The site poses a chemical problem of mixed character. The target is a Nudix hydrolase domain-containing protein from the Patescibacteria group, and its surface here alternates greasy patches with charge. W11, I13 and F20 lie on strands at one side, V56, Y90 and F92 form a second nonpolar area, and the acids D75, E78, D98 and E144 are spread among them, with R100 as a basic exception. A binder has to cover the nonpolar surface without leaving those charges unanswered. Everything below, structures and outcomes alike, rests on computed predictions rather than on measured binding.

Target sequence: MKSHFVCAIIWRISPETSEFEFLVVDYRSTNPKSGQVSELQTKFPGGMNRVPDEPVGVTLQREILEETYLACLPDSIEIWKREIGEHTKYGFLIGTQDCRGELRTEVLNDKGDELSPPRWVPAATLGRELFHGHQGVYLAACRELGIFD

The binder was an antibody Fv made of a heavy chain (VH) and a light chain (VL), with residues numbered sequentially along each chain.

Starting design: VH: DVQLQESGPSLVKPSQTLSLTCSVTGDVDILSIQSWIRKFPGNRLEYMGYVDYDGDTYYNPSLKSRISITRDTSKNQYYLDLNSVTTEDTATYYCANTRRGYWGQGTLVTVSA VL: DIVLTQSPATLSVTPGNSVSLSCRASQSVDASLHWYQQKSHESPRLLIKFMRIRASGIPSRFSGSGSGTDFTLSINSVETEDFGMYFCQQSTFEGFTFGGGTKLEIK

A model of the two together, with the target as the first chain:
Amino acid sequence: MKSHFVCAIIWRISPETSEFEFLVVDYRSTNPKSGQVSELQTKFPGGMNRVPDEPVGVTLQREILEETYLACLPDSIEIWKREIGEHTKYGFLIGTQDCRGELRTEVLNDKGDELSPPRWVPAATLGRELFHGHQGVYLAACRELGIFD
Amino acid sequence: DVQLQESGPSLVKPSQTLSLTCSVTGDVDILSIQSWIRKFPGNRLEYMGYVDYDGDTYYNPSLKSRISITRDTSKNQYYLDLNSVTTEDTATYYCANTRRGYWGQGTLVTVSA
Amino acid sequence: DIVLTQSPATLSVTPGNSVSLSCRASQSVDASLHWYQQKSHESPRLLIKFMRIRASGIPSRFSGSGSGTDFTLSINSVETEDFGMYFCQQSTFEGFTFGGGTKLEIK
Repeated sequence: MKSHFVCAIIWRISPETSEFEFLVVDYRSTNPKSGQVSELQTKFPGGMNRVPDEPVGVTLQREILEETYLACLPDSIEIWKREIGEHTKYGFLIGTQDCRGELRTEVLNDKGDELSPPRWVPAATLGRELFHGHQGVYLAACRELGIFD
Repeated sequence: DVQLQESGPSLVKPSQTLSLTCSVTGDVDILSIQSWIRKFPGNRLEYMGYVDYDGDTYYNPSLKSRISITRDTSKNQYYLDLNSVTTEDTATYYCANTRRGYWGQGTLVTVSA
Repeated sequence: DIVLTQSPATLSVTPGNSVSLSCRASQSVDASLHWYQQKSHESPRLLIKFMRIRASGIPSRFSGSGSGTDFTLSINSVETEDFGMYFCQQSTFEGFTFGGGTKLEIK
């Protein structure tokens, strides 16, 4: 059964520092059986397809909208891809100038899981706090933007 | 790596429809969009429009209802139709993925009686 | 439509000297301003995307700067292979447009 995961690396040039920043969310899960709460994890917005034949673009736009409240142009750059059997993971780079809307300000709760409001973080230092599973796509985004040249 | 190649007639008569095909090969982004751009004599570029990965289109308002851009995902081909051409439509036509900077080599189309 | 006005129309330069090419937008395009080079009988070549990010393989002598409506492409120490046409292009929700171009020629 084919499945996919997407993450959106939404970037801007900071109006204050002129440095690249990435939009991230902080995620905390609760084990539904034990009630144990995970450590807070900083991640790029993203998620899996919800039905087996969902187009990747629909997954991307839905996850961005749900997690950040932004609506973005369909003109993204695929900077990262991993295929594991019939599962494919994608990373897409999107400039904030290609998005519309106001960022979410409230915490989202879903079945005990908590998603903090999105926040801008300097790209050059994000790697220290970023969830381990997103390190590959983070480095690909930095490479595409020329951050560590 | 990605290659784009335009094909179609080099000569079209006024009032006819100009039809071009873009064939794309290589490892194309899953969410890519494909554009048509033309270059007039005198080195002016005009962005004509695009078709996105869902089949939705954007068209330059100056071309209004005479342009159609379509795709065939099974063939990785993209099509430009420009209706009711005049000599002012003489240009070199390019297909491109402008975000990635991939361009075909271009095809000169002359509109002449 | 957003109009992009490039100046000068023609710029003559001796190889080794540096130049700046201007692109002015009729309304803000934020950072969605891109630069292309086109030499005779070649397809356009993407130089700079999103105002200041060099495309892959572009030499460091090319750089972009600007804000909102006023953008500059700089070429430090022009080389003989740099002569040709230069275009700016914007990609906003208002639609996509090209500037009229600047011809860079040998002095």

In the starting model, VH lay over V56, Y90 and F92 through I30 and L31, and its R99 paired with the target's D75 and D98. VL covered W11, I13 and F20 through its second CDR loop, while its F93 sat against L73, D98 and R100. This design was the first reference. Each variant was compared with the reference of the moment, which changed only when a variant was predicted to be better.

**Variant 1: VH L31->Y + VL F93->S**

The pair VH L31->Y + VL F93->S was predicted to be strongly damaging, and the reference stayed as it was. In the reference, VH L31 in CDR-H1 rested against the target's V56, G57 and F92, and VL F93 in CDR-L3 covered L73, D98 and R100. The variant's pose was too uncertain for new contacts to be read. Serine is far smaller than phenylalanine and has no ring, so lost nonpolar cover at position 93 may have contributed, but the two edits were not separated.

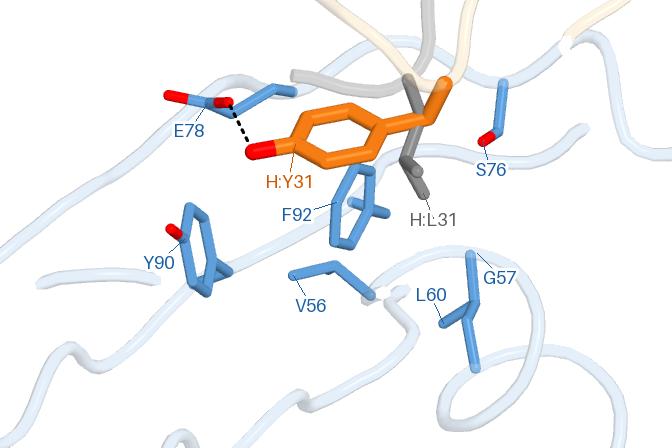
VH L31->Y beside the target's V56, Y90 and F92, with the old side chain in gray, the new one in orange and the target's residues in blue. Here and below, any dashes link polar atoms that lie close in one sampled model; a bond that most other predictions lack is treated as absent in the text.

**Variant 2: VH L31->I + VH R99->E**

With VH L31->I + VH R99->E, the predicted effect was strongly negative, so the starting design remained the reference. VH R99, in CDR-H3, had formed salt bridges with the target's D75 and D98, had hydrogen-bonded through its side chain to the backbone of D75, and had also touched I77. No reliable placement emerged for E99 or I31. The probable reason is charge: glutamate would set a negative group among acids that arginine had neutralized. The milder L31->I edit cannot be judged from this pair.

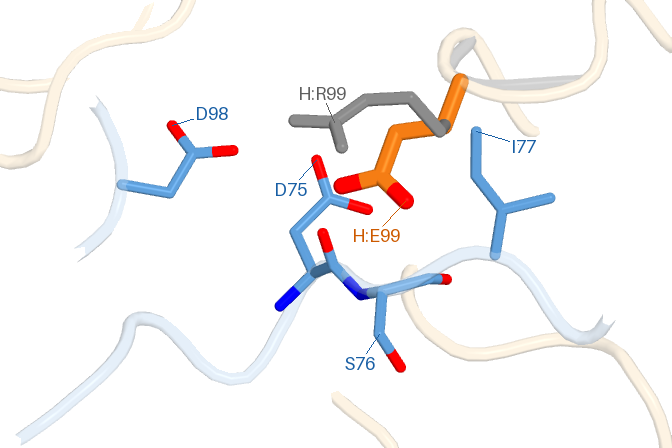
VH R99->E near the target's D75, I77 and D98, laid onto the earlier design's pose.

**Variant 3: VH I33->Y + VL R52->L**

VH I33->Y + VL R52->L was computed to be strongly unfavorable and was not carried forward. VH I33, in CDR-H1, had made contact with the target's D75. VL R52, in CDR-L2, had lain along I13 while its side chain hydrogen-bonded to the backbone of S18. The new contacts could not be assigned with confidence. Leucine cannot form that hydrogen bond, which may explain part of the loss, although the tyrosine at VH 33 could equally have mattered.

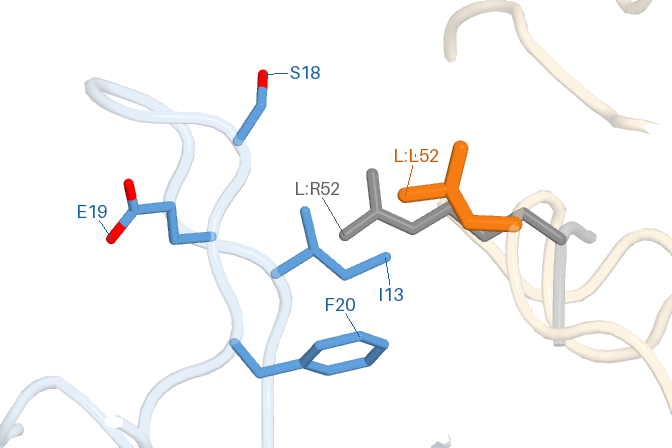
VL R52->L beside the target's I13, S18 and F20.

**Variant 4: VL F93->E**

The single edit VL F93->E was predicted to be strongly damaging, and the reference was unchanged. Here the effect belonged to position 93 alone. Phenylalanine had covered the target's L73, D98 and R100; the modelled position of its glutamate replacement was uncertain. The likeliest reason is that an acidic chain gave up the aromatic surface and brought negative charge toward D98, a cost that the nearby R100 evidently did not repay in the prediction.

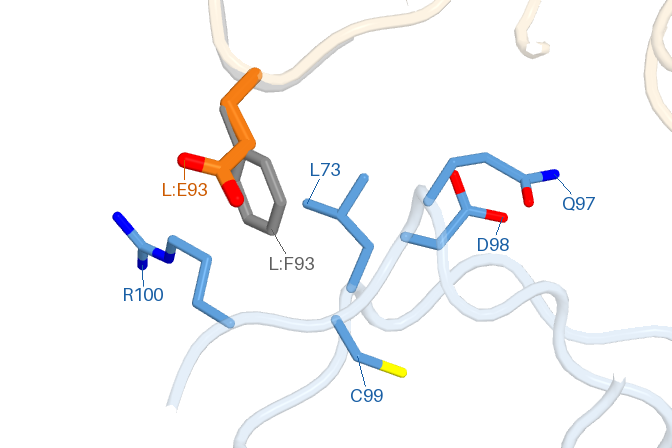
VL F93->E near the target's L73, D98 and R100, laid onto the earlier design's pose.

**Variant 5: VH Y53->R + VL R52->K**

For VH Y53->R + VL R52->K, the predicted effect was again strongly negative, and the starting design stayed in place. VH Y53, in CDR-H2, had covered the target's G57 and P74, and VL R52 had held the backbone of S18 and touched I13. Neither new side chain could be placed dependably. Exchanging an aromatic ring for a charged, flexible chain beside P74 is a plausible source of the loss. Lysine kept the positive charge at VL 52, and its own share of the outcome remains unknown.

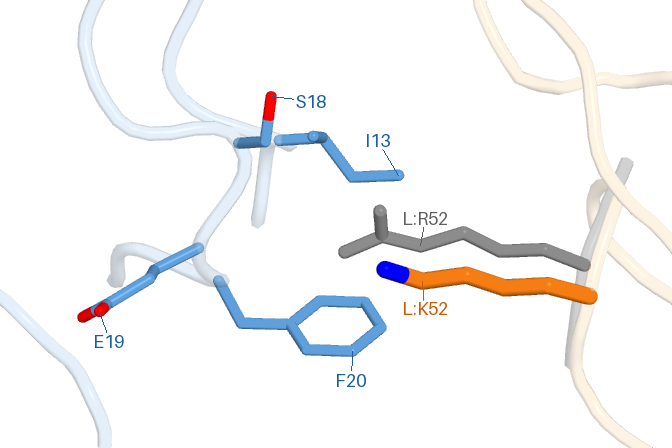
VL R52->K beside the target's I13, S18 and F20.

**Variant 6: VL S32->G + VL F93->W**

VL S32->G + VL F93->W was predicted to be strongly advantageous, and this variant became the new reference. W93 kept contact with the target's L73, D98 and R100, extended to A71 and C72 and to C99, and hydrogen-bonded to the backbone of D98 through its side chain. The change at VL 32, in CDR-L1, was small: serine had lightly touched Q97 and D98, and glycine touched only Q97. Elsewhere, VH Y50 came against P74 and VL D30 hydrogen-bonded to T96, while VL I53 lost W11. The larger aromatic surface of tryptophan probably helped, but the pair was not split, so S32->G may have shared in the gain.

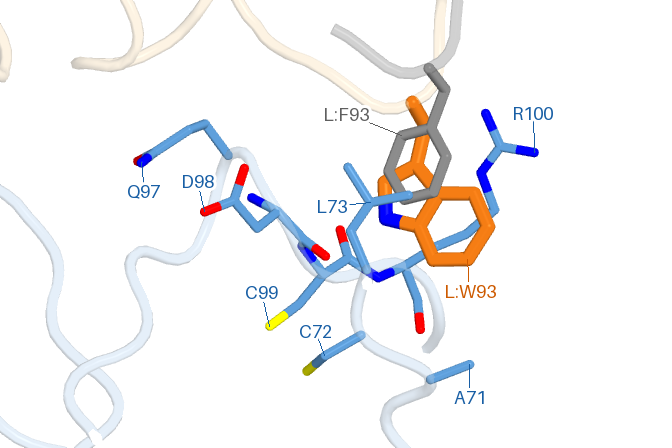
VL F93->W among the target's A71, C72, L73, D98, C99 and R100.

**Variant 7: VH L31->Y + VH Y50->M**

Set against the new reference, VH L31->Y + VH Y50->M was computed to be strongly unfavorable and was dropped. This time the contacts could be read. Y31 held V56 and F92, gained contact with E78 and Y90, and hydrogen-bonded with Y90. However, the neighboring VH I30 lost its backbone hydrogen bond to E78 and its contacts with Y90 and F92, and M50 no longer reached P74 as Y50 had. The bulkier Y31 may have displaced I30, so that its own new contacts came at a neighbor's expense.

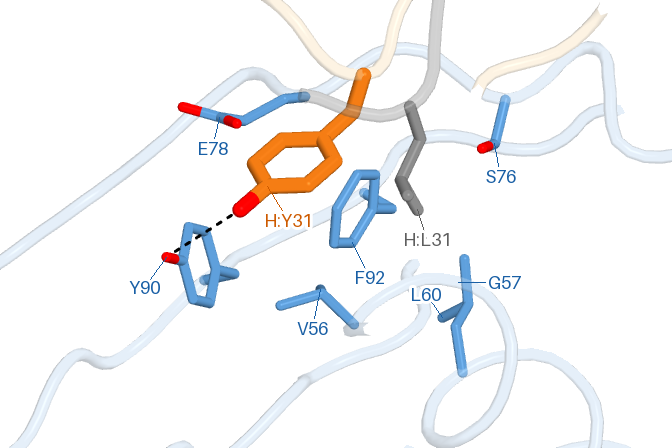
VH L31->Y beside the target's V56, E78, Y90 and F92.

**Variant 8: VH I30->A + VH R100->G**

VH I30->A + VH R100->G was predicted to be strongly damaging, and the reference stood. I30 had covered V56, Y90 and F92 and had hydrogen-bonded to E78 through its own backbone; A30 made only slight contact with E78. In CDR-H3, the side chain of R100 had hydrogen-bonded to the backbone of E78, and glycine, with no side chain, made no lasting contact. VH Y50 also lost P74. Both edits removed side-chain bulk or bonding capacity, which fits the direction of the result without dividing the blame.

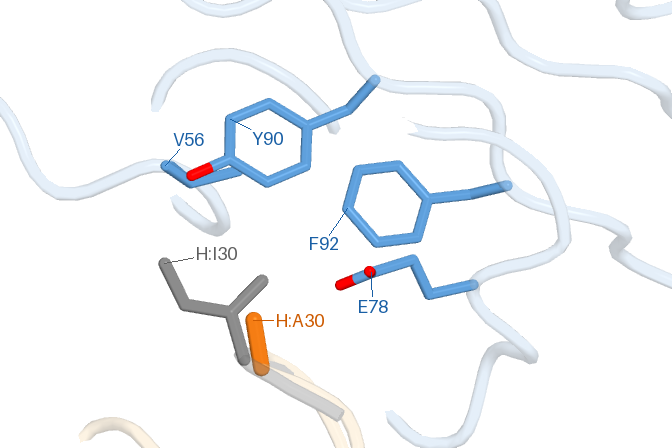
VH I30->A near the target's V56, E78, Y90 and F92.

**Variant 9: VL M51->I**

The lone edit VL M51->I was computed to be favorable, and it was carried into the reference. Position 51 lies in CDR-L2, and both methionine and isoleucine touched the target's I13 only lightly. The visible changes were elsewhere: VL W93 gained a backbone-to-backbone hydrogen bond with Q97, while VH Y50 lost P74. These contacts do not clearly explain the improvement.

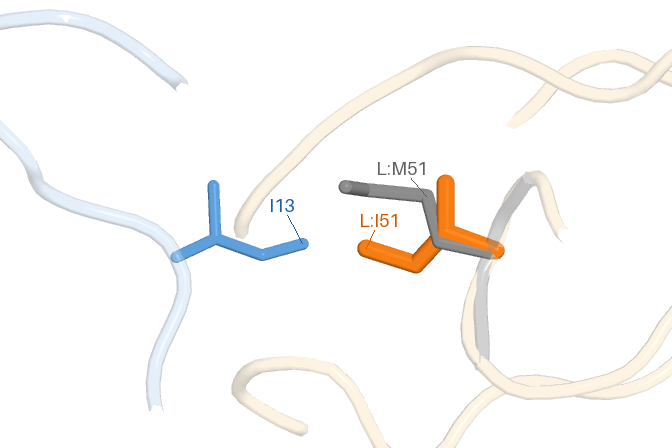
VL M51->I beside the target's I13.

**Variant 10: VL A31->T + VL G32->D**

VL A31->T + VL G32->D had a strongly negative predicted effect and was not kept. In CDR-L1, A31 had rested on the target's W11 and I13, whereas T31 only grazed W11 and Q97. D32 gained contact with Q97 but stood near D98, another acid. VL D30 also lost its hydrogen bonds to T96 and to the backbone of Q97, and VL F50 lost I77. Repulsion between D32 and D98 is a reasonable partial explanation, though the threonine was never tested apart from it.

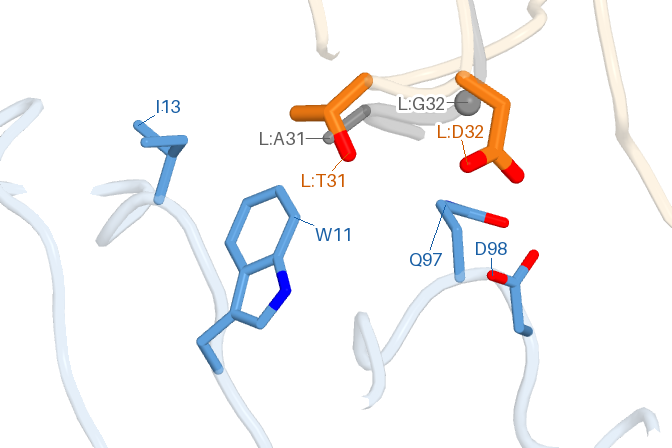
VL A31->T + VL G32->D near the target's W11, I13, Q97 and D98.

**Variant 11: VH D29->N + VL F50->R**

The combination VH D29->N + VL F50->R was predicted to be strongly damaging, which left the reference in place. VH D29, in CDR-H1, had hydrogen-bonded through its side chain to the backbone of E78 despite the like charge of that residue. VL F50, in CDR-L2, had covered W11, I77 and Q97. The pose of the variant was not trustworthy enough to show what replaced these contacts. Losing an aromatic ring from a largely nonpolar patch may have been costly, but the effect of D29->N cannot be separated from it.

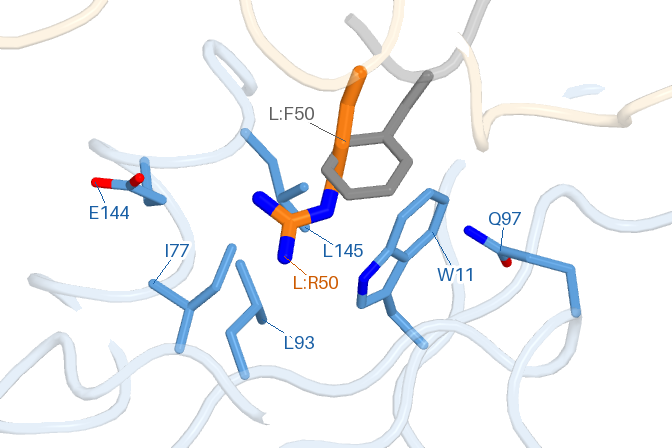
VL F50->R near the target's W11, I77 and Q97.

**Variant 12: VL K49->H + VL R52->F**

VL K49->H + VL R52->F was computed to be strongly unfavorable, and the reference did not change. K49, a framework residue beside CDR-L2, had formed a salt bridge with the target's E144; H49 only skimmed I77 and E144. R52 had hydrogen-bonded to the backbone of S18 and covered F20, while F52 moved to I13. VL I53 lost F20, and VL W93 lost its backbone bond with Q97. A plausible reason is that polar and charged pairings were given up for one nonpolar contact.

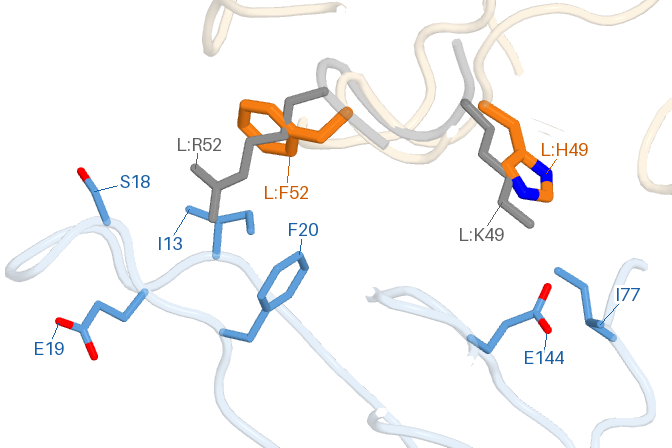
VL K49->H + VL R52->F beside the target's I13, S18, F20 and E144.

**Variant 13: VL T92->Q**

On its own, VL T92->Q was predicted to be strongly damaging, so it was set aside. T92, in CDR-L3 next to W93, had made only light contact with the target's L73, Q97 and D98. The model gave no dependable position for Q92. Glutamine is longer than threonine and might have crowded this spot, but the contacts do not establish why the effect was so large.

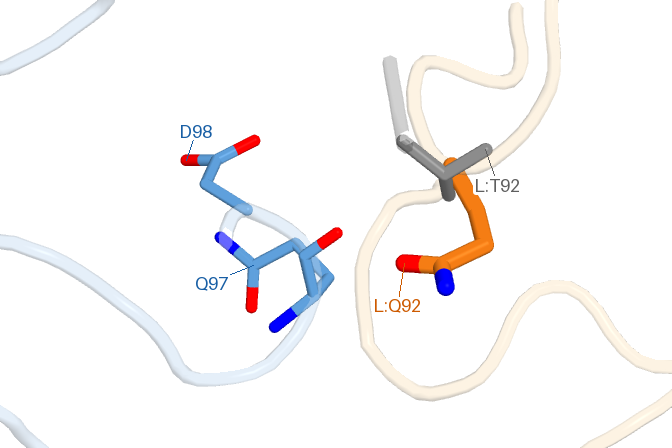
VL T92->Q near the target's Q97 and D98, laid onto the earlier design's pose.

**Variant 14: VH D52->H + VL T92->I**

VH D52->H + VL T92->I was predicted to be tolerated, with an effect close to neutral, and the reference was kept. In CDR-H2, D52 had touched the target's P74, and H52 made no lasting contact. I92, by contrast, settled against Q97, where threonine had made only light contact. The loss and the gain may have offset each other, though the pair does not show what either edit did alone.

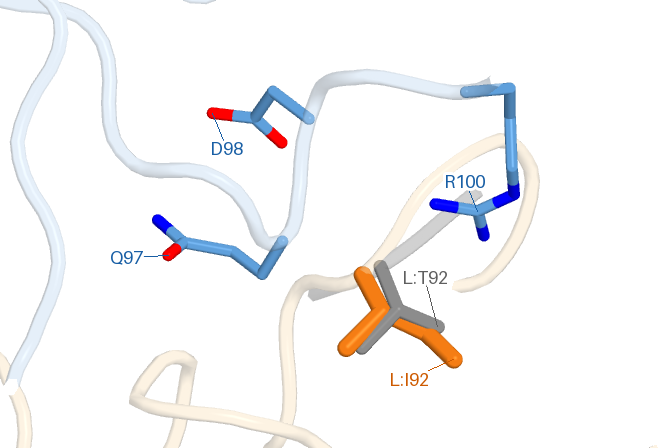
VL T92->I near the target's Q97, D98 and R100.

**Variant 15: VL D30->E + VL I53->V**

VL D30->E + VL I53->V was computed to be favorable, and both edits entered the reference. E30, in CDR-L1, kept the hydrogen bond to T96 and the contact with Q97 but lost the bond to the backbone of Q97. V53, in CDR-L2, held F20 and L145 just as isoleucine had. In addition, VL F50 reached L145 and VL T92 came firmly against Q97. Both edits were conservative in charge or polarity, which may be why the existing contacts largely survived; which one brought the gain is unresolved.

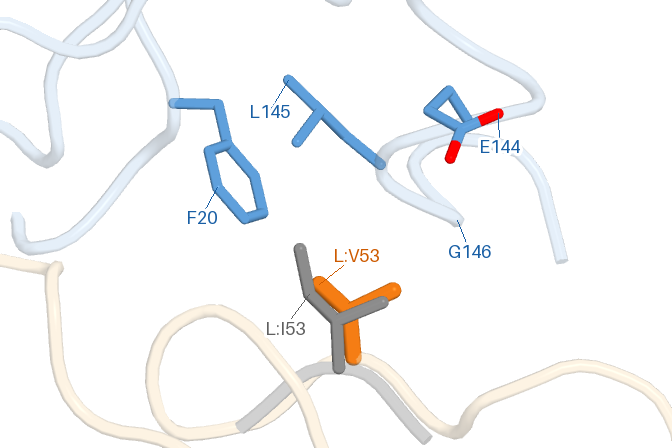
VL I53->V beside the target's F20 and L145.

**Variant 16: VH S32->V + VL A31->Q**

The predicted effect of VH S32->V + VL A31->Q was about neutral, and the reference was retained. VH position 32 had no lasting contact with the target before or after the edit. VL Q31 kept W11 and I13, added R12, and hydrogen-bonded with T96 and Q97, while VH I33 gained P74. The extra contacts brought no predicted benefit, and the model does not show why.

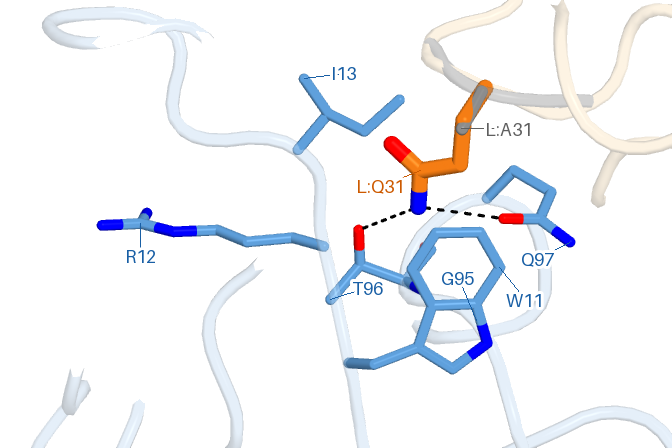
VL A31->Q among the target's W11, R12, I13, T96 and Q97.

**The final design**

The best design overall was therefore the reference set by variant 15, which carried VL D30->E, S32->G, M51->I, I53->V and F93->W. It was predicted to be far better than the starting design.

Final design: VH: DVQLQESGPSLVKPSQTLSLTCSVTGDVDILSIQSWIRKFPGNRLEYMGYVDYDGDTYYNPSLKSRISITRDTSKNQYYLDLNSVTTEDTATYYCANTRRGYWGQGTLVTVSA VL: DIVLTQSPATLSVTPGNSVSLSCRASQSVEAGLHWYQQKSHESPRLLIKFIRVRASGIPSRFSGSGSGTDFTLSINSVETEDFGMYFCQQSTWEGFTFGGGTKLEIK

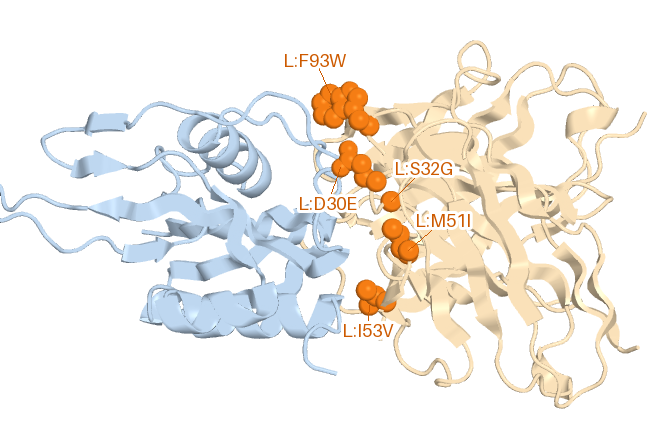
The whole final complex, with the target in pale blue, the binder in pale orange and the side chains that differ from the start as orange spheres.

**What this target wants from a binder**

The predictions favor a large aromatic side chain at VL 93, facing A71 to L73 and D98 to R100. Glutamate there was damaging by itself, serine was damaging in a pair, and tryptophan appeared in the most strongly improved variant, though alongside S32->G. At VL 92 they favor a compact residue: glutamine alone was damaging, while isoleucine was tolerated in a pair.

Around V56, Y90 and F92, the modelled interface relies on nonpolar VH I30 and L31. Every edit to them came in a damaging pair, so keeping both is the cautious choice. The same caution applies to VH R99, which answers D75 and D98, and to VH R100, which holds the backbone of E78.

On the light chain, K49 pairs with E144, F50 covers W11, I77 and L145, and R52 holds the backbone of S18. Leucine, lysine and phenylalanine at position 52 all belonged to damaging pairs, so arginine is favored there, with that reservation. Small aliphatic changes suited CDR-L2 better: M51->I helped alone, and I53->V was part of a favorable pair.

What the predictions advise against is added negative charge near D98, as with F93->E and, less certainly, R99->E and G32->D. They also caution against counting contacts as gains in themselves, since Y31 on VH and Q31 on VL both added some without any predicted improvement.